# Designing a minibinder against an EthD family reductase

The target is an EthD family reductase from Pseudomonadota.

Target sequence: MFKAVVMIKRKPGMSMEEFINYYETRHAPLGASKVPNLKRYVRHFIRPYGNAVYGADAEPPYDVLTEIWFDDQADFERGMAYLTEPETAAIIGADEEMLFDKSSIRFMLMEDHETTVPLAR

Starting binder, the first baseline: QSSMYRLAAQLYDYLRQRLAGLEAEYRRTGSQEVLAEVRRVEGLVRKVAGRVRGIAEQDARKARAAQ

The predicted pose of the binder on its target:
């Protein structure tokens, strides 16, 4: 499996509830229909957890971390290239303007490392 | 400027770096499997380069139409 992640802030003036509703009912189905060989598509909407102890601006720096998964690196490369087709890009781009702060979008790759947690006796 | 322009430009840069790494591996190993990947990624680099330009042109037309 090959994972990519995107960190995003919602469009200014949009509530978190409106953002979740639009993303889940409009943008996510649209994205799933337009990305070939997508195997997992997961949105992690970020919620505050006692952040005041960390100083000013207690809100998290992003509103969502979105994961997309492909079978391998080649499938990721082809899927992403497909998104750049003019018709697809126009459709996706227009919908992004409805819910995202476009300047906040940060597309990233990850290298995952895991520690096995000891089982309880 | 637009989110789709940035997506295409970022992908182009990633694919260029991916291609350079594959080319180096092919020079080192002579692997036919690596060469096949070189050819595949070369095709994507050319395709996405054209799309970066096309999206930039579309963005410019959209900006003029909104005036």
């Amino acid at each position: 499996m090959f994972k990519a992640v995107v960190m995003i802030k919602r469009k200014p003036g949009m509530s978190m509830e409106e953002f979740i509703n639009y993303y889940e009912t409009r943008h996510a189905p649209l994205g799933a229909s337009k990305v070939p060989n997508l195997k997992r598509y997961v949105r992690h909407f970020i919620r505050p957890y006692g952040n005041a102890v960390y100083g000013a601006d207690a809100e998290p720096p992003y509103d969502v971390l979105t994961e997309i998964w492909f079978d391998d690196q080649a499938d990721f490369e082809r899927g992403m290239a497909y998104l750049t087709e003019p018709e697809t890009a126009a459709i996706i781009g227009a919908d992004e303007e409805m819910l995202f702060d476009k300047s906040s979008i940060r597309f990233m790759l990850m290298e995952d490392h895991e520690t096995t947690v000891p089982l309880a006796r | 400027q637009s989110s789709m322009y940035r997506l295409a430009a970022q992908l182009y840069d990633y694919l260029r770096q991916r291609l350079a790494g594959l080319e180096a591996e092919y020079r080192r190993t002579g692997s036919q499997e690596v060469l096949a990947e070189v050819r595949r990624v070369e095709g994507l680099v050319r395709k996405v380069a054209g799309r970066v330009r096309g999206i930039a042109e579309q963005d410019a037309r959209k900006a003029r139409a909104a005036q």

All structures and binding changes here are computed predictions, not measurements.

## Design 1

Problem: Would L11K + R40K + I55T be a step backward for this binder?

Solution: Yes, predicted binding worsens greatly. In the baseline, binder L11 rests against target M80 and A81, binder R40 forms a salt bridge with target E77, and binder I55 meets target A89. The variant cannot be placed reliably, so its contacts are unknown. Putting a charge into the nonpolar contact at position 11 is one plausible cost.

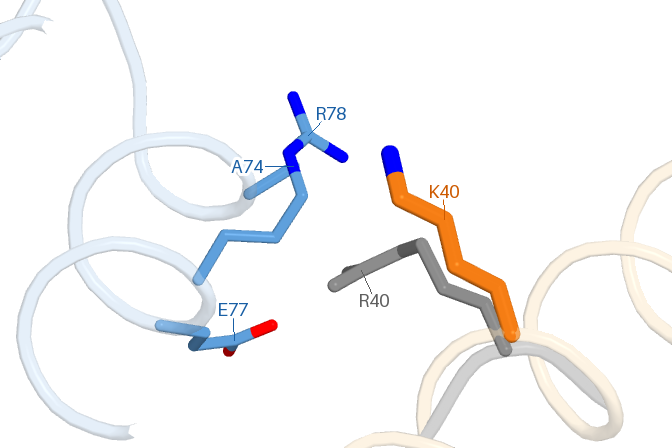
R40K near target A74, E77 and R78, with the variant laid onto the baseline pose, the old side chain gray, the new one orange and target residues blue. In every panel, a dashed line is a polar contact in that particular model; only those that persist from model to model count as bonds in the text.

## Design 2

Problem: The L15W + R51M variant and the baseline bind the target about equally. True or false?

Solution: False; the variant is predicted to bind far worse. Binder L15 originally lies against target E77, while binder R51 hydrogen-bonds to target T84 and the A81 backbone and pairs with E85. No dependable pose emerges, but methionine cannot supply those polar bonds, and tryptophan may be too bulky.

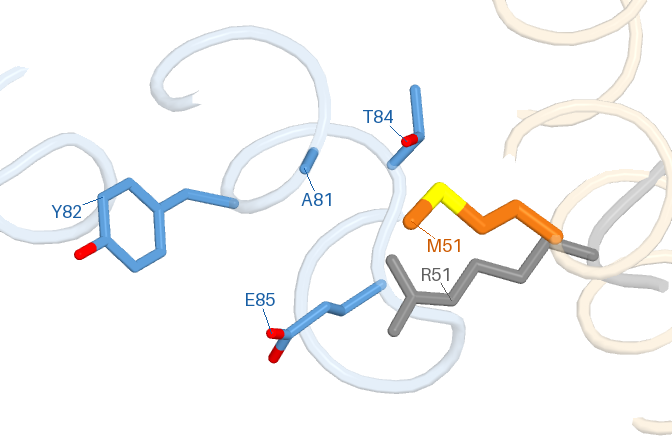
R51M beside target A81, T84 and E85.

## Design 3

Problem: Does S3G + L11K + K62A hurt or help binding to the target?

Solution: It hurts predicted binding badly, leaving no trustworthy pose. Glycine lacks the hydroxyl that binder S3 offers to target E96, and lysine again replaces the leucine beside target M80 and A81. Binder K62 only grazes target E97 in the baseline, making it a less likely cause.

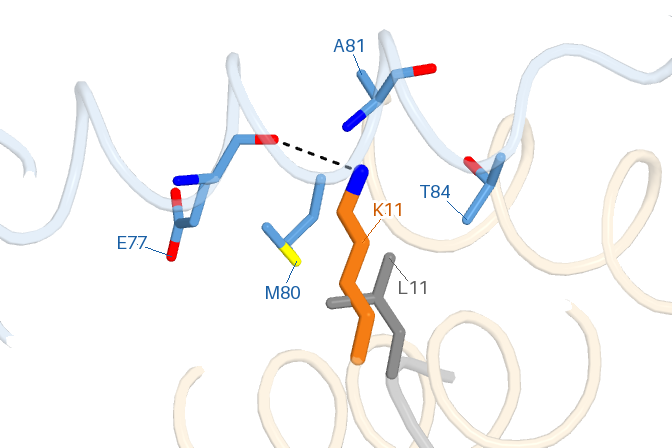
L11K beside target E77, M80, A81 and T84.

## Design 4

Problem: Does R40K + I55L weaken binding?

Solution: Yes, it is predicted to. Binder R40 reaches target A74 and E77, whereas K40 holds no lasting contact, and binder L55 only brushes target A89. The hydrogen bond from binder Y14 to target E77 and the salt bridge from binder R51 to target E85 also disappear. Lysine keeps arginine's charge but may lack the reach needed here.

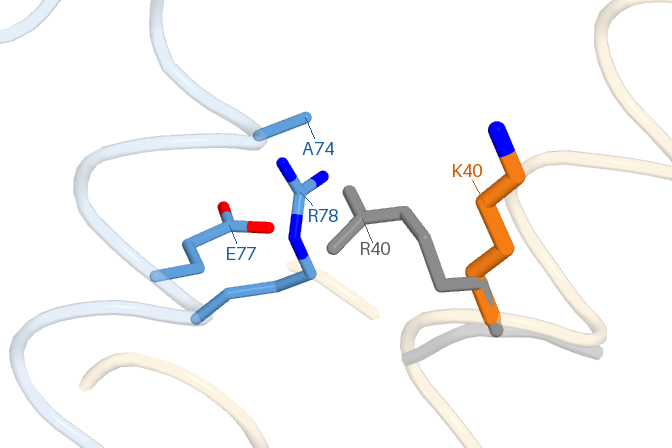
R40K beside target A74, E77 and R78.

## Design 5

Problem: How would L11M + L15M change the interaction with the target?

Solution: It is expected to weaken it. Binder M15 still meets target E77, but binder M11 keeps only target M80 and lets go of A81. Binder L7 and V48 also lose their packing, although new contacts form at target L83 and P86. Branched leucine may seat the helix better than flexible methionine.

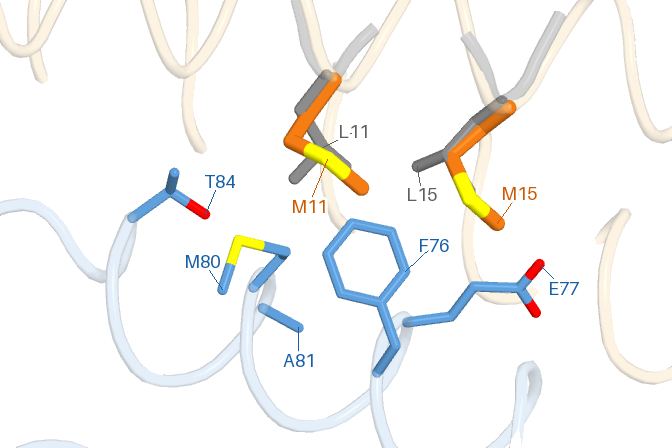
L11M + L15M beside target E77, M80 and A81.

## Design 6

Problem: Would R18Q + R51V be a step backward?

Solution: Yes, modelled binding falls sharply. The baseline has salt bridges from binder R18 to target E77 and from binder R51 to target E85. Neither replacement is charged, and valine cannot hydrogen-bond to target A81 or T84. With no credible pose, which loss matters most is unclear.

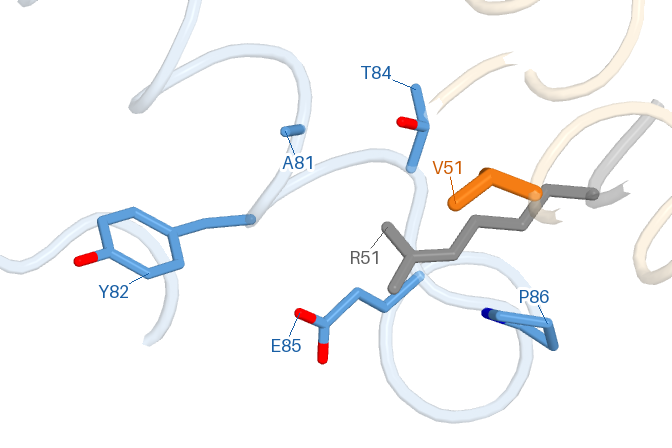
R51V beside target A81, T84 and E85.

## Design 7

Problem: The L7M + L15A variant and the baseline bind about equally. True or false?

Solution: True, as predicted here, so the baseline stays. Binder M7 keeps target M80 and adds L83 and F107, while the short binder A15 no longer reaches target E77. Gains and losses may cancel, or position 15 may simply contribute little.

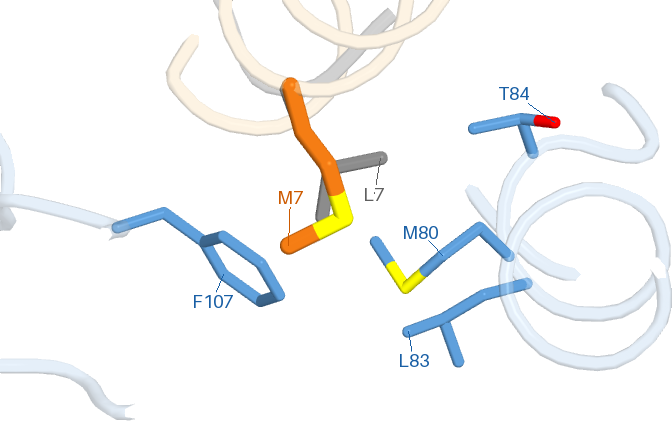
L7M beside target M80, L83 and F107.

## Design 8

Problem: Does R40Q + V48N hurt or help binding?

Solution: It hurts computed binding severely. Binder Q40 loses arginine's salt bridge to target E77 and its packing against A74. Binder N48 gives up valine's contact with target A81 and merely skims T84. Both the missing charge and a polar amide in place of nonpolar packing could contribute.

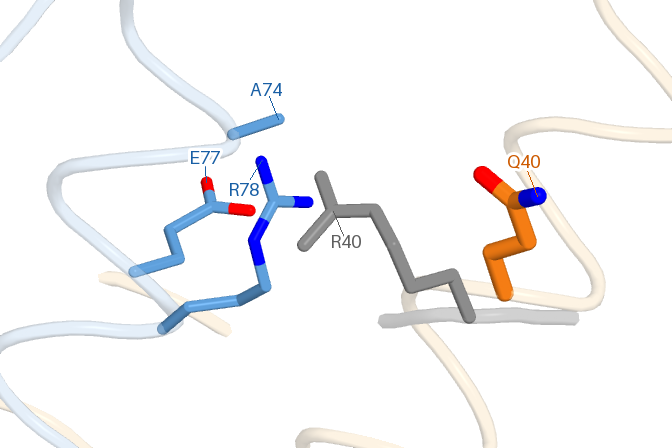
R40Q beside target A74, E77 and R78.

## Design 9

Problem: Does L11A + R18F weaken binding?

Solution: Yes, the predicted loss is large, and the binder's placement becomes uncertain. Alanine is probably too small to cover target M80 and A81 as binder L11 does. Phenylalanine cannot reproduce the salt bridge between binder R18 and target E77.

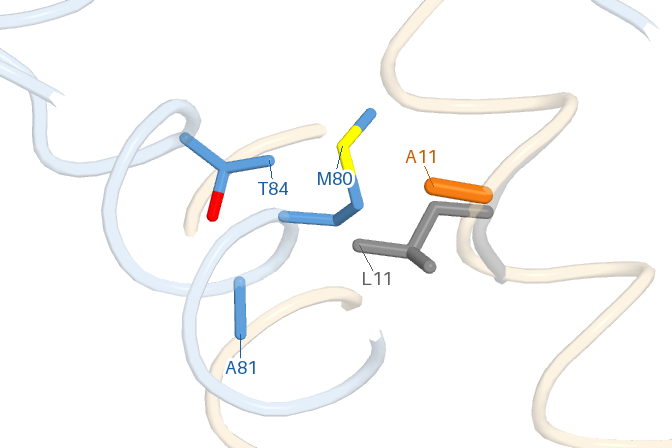
L11A near target M80, A81 and T84, with the variant laid onto the baseline pose.

## Design 10

Problem: How would L7I + Y14H change the interaction?

Solution: It likely wouldn't change it: predicted binding is similar, and the baseline stays. Binder I7 loosens the contact with target M80. Binder H14 keeps tyrosine's hydrogen bond and packing with target E77 but loses Q73, F76 and L109. The full tyrosine ring seems dispensable, though new packing of binder Q10 against target F107 may compensate.

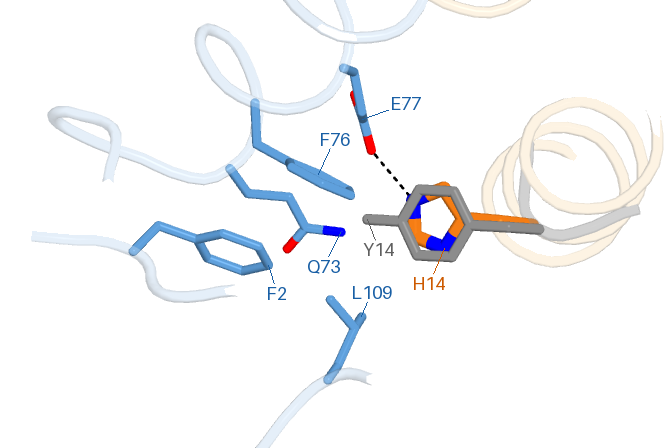
Y14H beside target Q73, F76, E77 and L109.

## Design 11

Problem: Would M4I + Q10P be a step backward?

Solution: Yes, predicted binding worsens. Binder I4 still sits against target A89 and I92, but binder P10 loses glutamine's hydrogen bond to the target F107 backbone. Hydrogen bonds from binder S3 and R6 to target E96 and K102 vanish too. Proline lacks a backbone NH and may distort this stretch of the first helix.

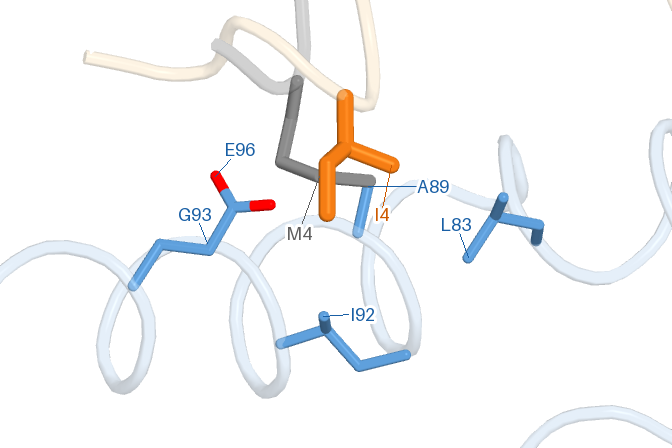
M4I beside target L83, A89, I92 and E96.

## Design 12

Problem: The Q10M + Y14L + R51K variant and the baseline bind about equally. True or false?

Solution: False; the variant is computed to bind far worse. Binder M10 touches target F107 without glutamine's hydrogen bond, and binder L14 loses tyrosine's bonds to target Q73 and E77. Binder K51 retains the salt bridge to target E85 but not the hydrogen bonds to A81 and T84. Charge and packing apparently cannot offset these combined losses.

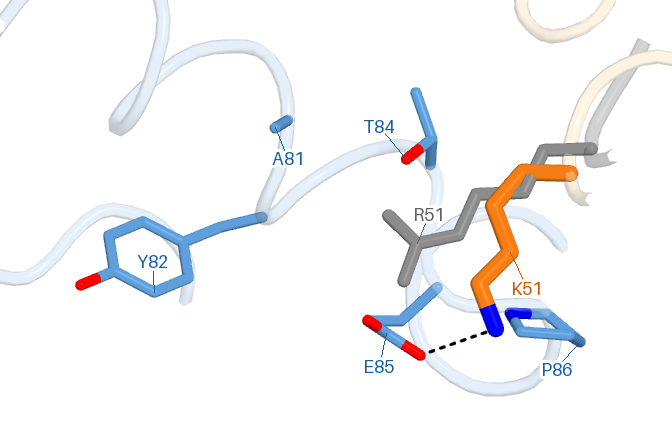
R51K beside target A81, T84 and E85.

## Design 13

Problem: Does L7Y + I55L hurt or help binding?

Solution: It helps predicted binding, and this design becomes the baseline. Binder Y7 trades leucine's contact with target M80 for packing against E96, I105 and F107, plus a hydrogen bond to E96. Binder L55 loses isoleucine's hold on target A89. Tyrosine's ring and hydroxyl offer a plausible explanation, but neither mutation is tested alone.

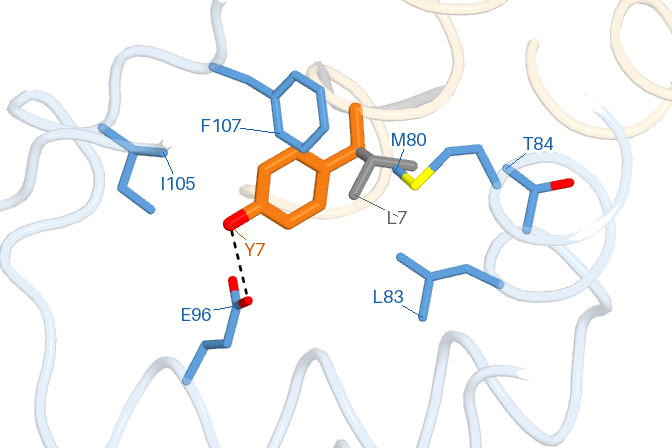
L7Y beside target M80, E96, I105 and F107.

## Design 14

Problem: Does Y7W + L15R + R51L weaken binding?

Solution: Yes, modelled binding drops steeply, with no reliable pose to inspect. Tryptophan lacks the hydroxyl linking binder Y7 to target E96, and leucine cannot make the hydrogen bonds from binder R51 to target A81 and T84. Any attraction between the new binder R15 and target E77, where leucine sat, appears insufficient.

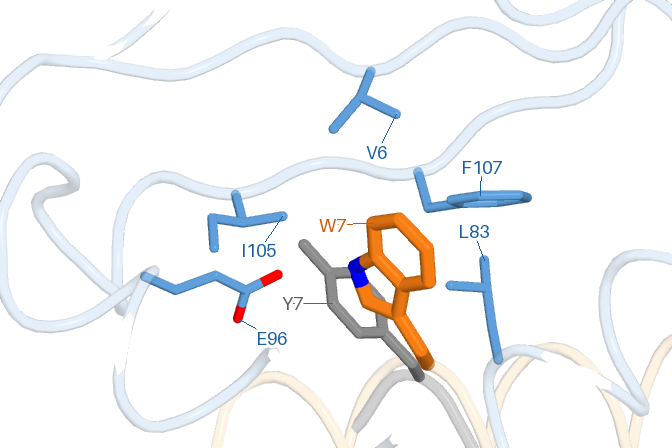
Y7W beside target E96, I105 and F107.

## Design 15

Problem: How would R18Q + R51N change the interaction?

Solution: It is predicted to strengthen it, and both mutations join the baseline. Binder Q18 exchanges the salt bridge to target E77 for a hydrogen bond to Q73. Binder N51 preserves the hydrogen bonds to target T84 and the A81 backbone, while binder K47 gains a salt bridge to target E85. The compact amide may keep the useful bonds while making room for that lysine. The gain comes despite binder Y14 losing its packing with target F76 and its hydrogen bond to E77.

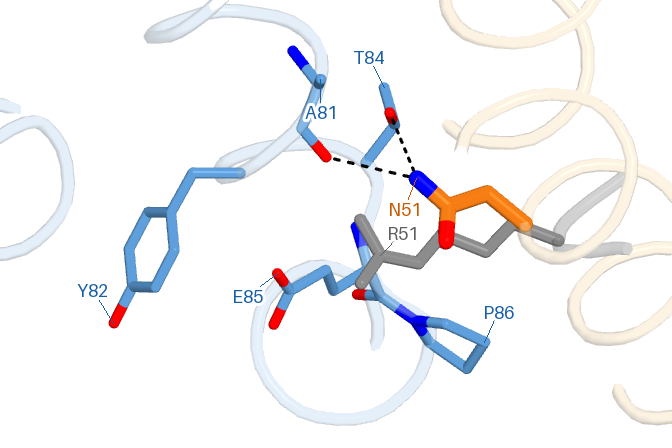
R51N beside target A81, T84 and E85.

## Design 16

Problem: Would R40A + K47S + Q58D be a step backward?

Solution: Yes, a long step back in predicted binding. Binder A40 and S47 fall out of steady contact, removing the salt bridges to target E77 and E85. Binder D58 scarcely reaches target P86, where glutamine rested. Removing positive charges while adding a negative one probably suits this acidic surface poorly.

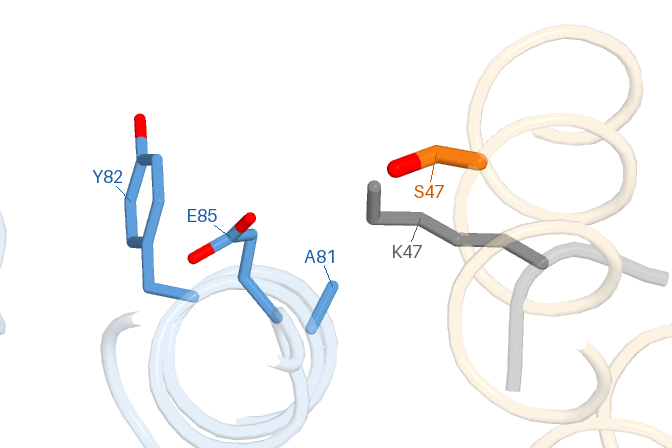
K47S beside target A81, Y82 and E85.

## Design 17

Problem: The Y7L + Q18R + L55V variant and the baseline bind about equally. True or false?

Solution: False; the variant is predicted to bind better and becomes the baseline. Binder L7 gives up the hydrogen bond to target E96 and nestles against M80, T84 and F107. Binder R18 regains its salt bridge to target E77 while still bonding to Q73. Binder L55, which meets target T84 and A89 in the outgoing baseline, gives way to a valine against P86, and binder Q58 gains a hydrogen bond to that proline's backbone. Any of these could contribute, so a mutation carried in a successful pair need not be the best choice at its position.

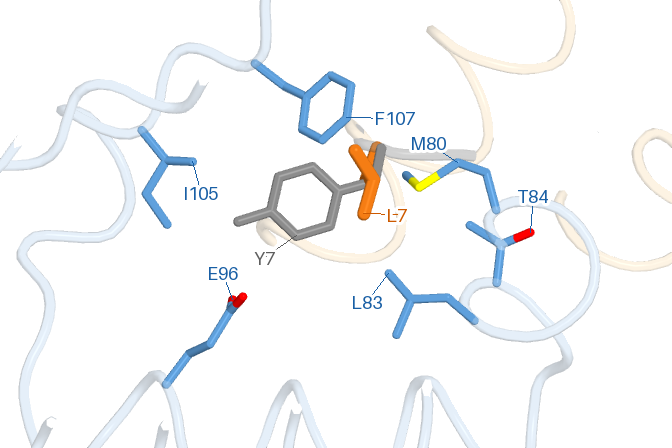
Y7L beside target M80, T84, E96 and F107.

## Design 18

Problem: Does S3N + A8K hurt or help binding?

Solution: It hurts predicted binding greatly. Binder N3 touches target K102 but loses serine's hydrogen bond to E96. Binder K8 keeps alanine's contact with target T84 and adds a bond to its backbone, yet binder L7 leaves target M80 and T84, and binder M4 leaves target I92. The longer lysine may disturb the close fit of its neighbors.

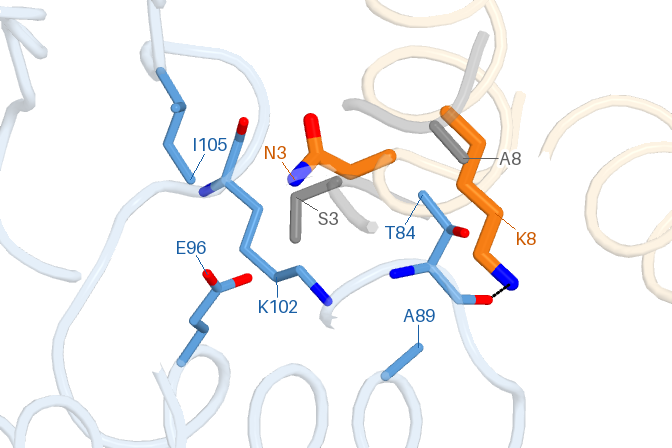
S3N + A8K beside target T84, E96 and K102.

## What the predictions favor

The best binder is design 17, predicted to bind far better than the start while differing only by R51N + I55V.

Final sequence: QSSMYRLAAQLYDYLRQRLAGLEAEYRRTGSQEVLAEVRRVEGLVRKVAGNVRGVAEQDARKARAAQ

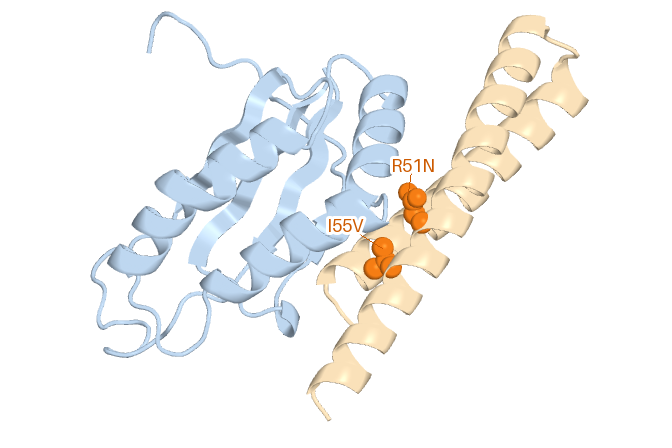
The final complex, with the target pale blue, the binder pale orange and the side chains changed by R51N + I55V as orange spheres.

Because mutations are always tested in groups, preferences at single positions remain inferences. On the binder's first helix, the predictions favor nonpolar M4, L7 and L11 over the target patch of M80, L83, A89, I92 and F107, with a small A8 beside target T84. Position 7 accepts several side chains, whereas every design replacing L11 fares worse. Around this patch, binder S3, R6, Q10 and Y14 supply hydrogen bonds, and histidine appears tolerable at 14.

They also favor positive charges facing the target's glutamates: binder R18 and R40 at target E77, and binder K47 at target E85. Glutamine can serve at 18, but every design replacing R40 loses ground, even with lysine. Binder position 51 seems to need hydrogen bonds to target A81 and T84 more than it needs charge, and asparagine provides them. Nearby, binder V55 and Q58 engage target P86.

The predictions disfavor designs with a nonpolar residue at binder position 51, a charged or tiny one at 11, proline at 10, a long side chain at 8, or fewer basic residues along the second helix's contact face.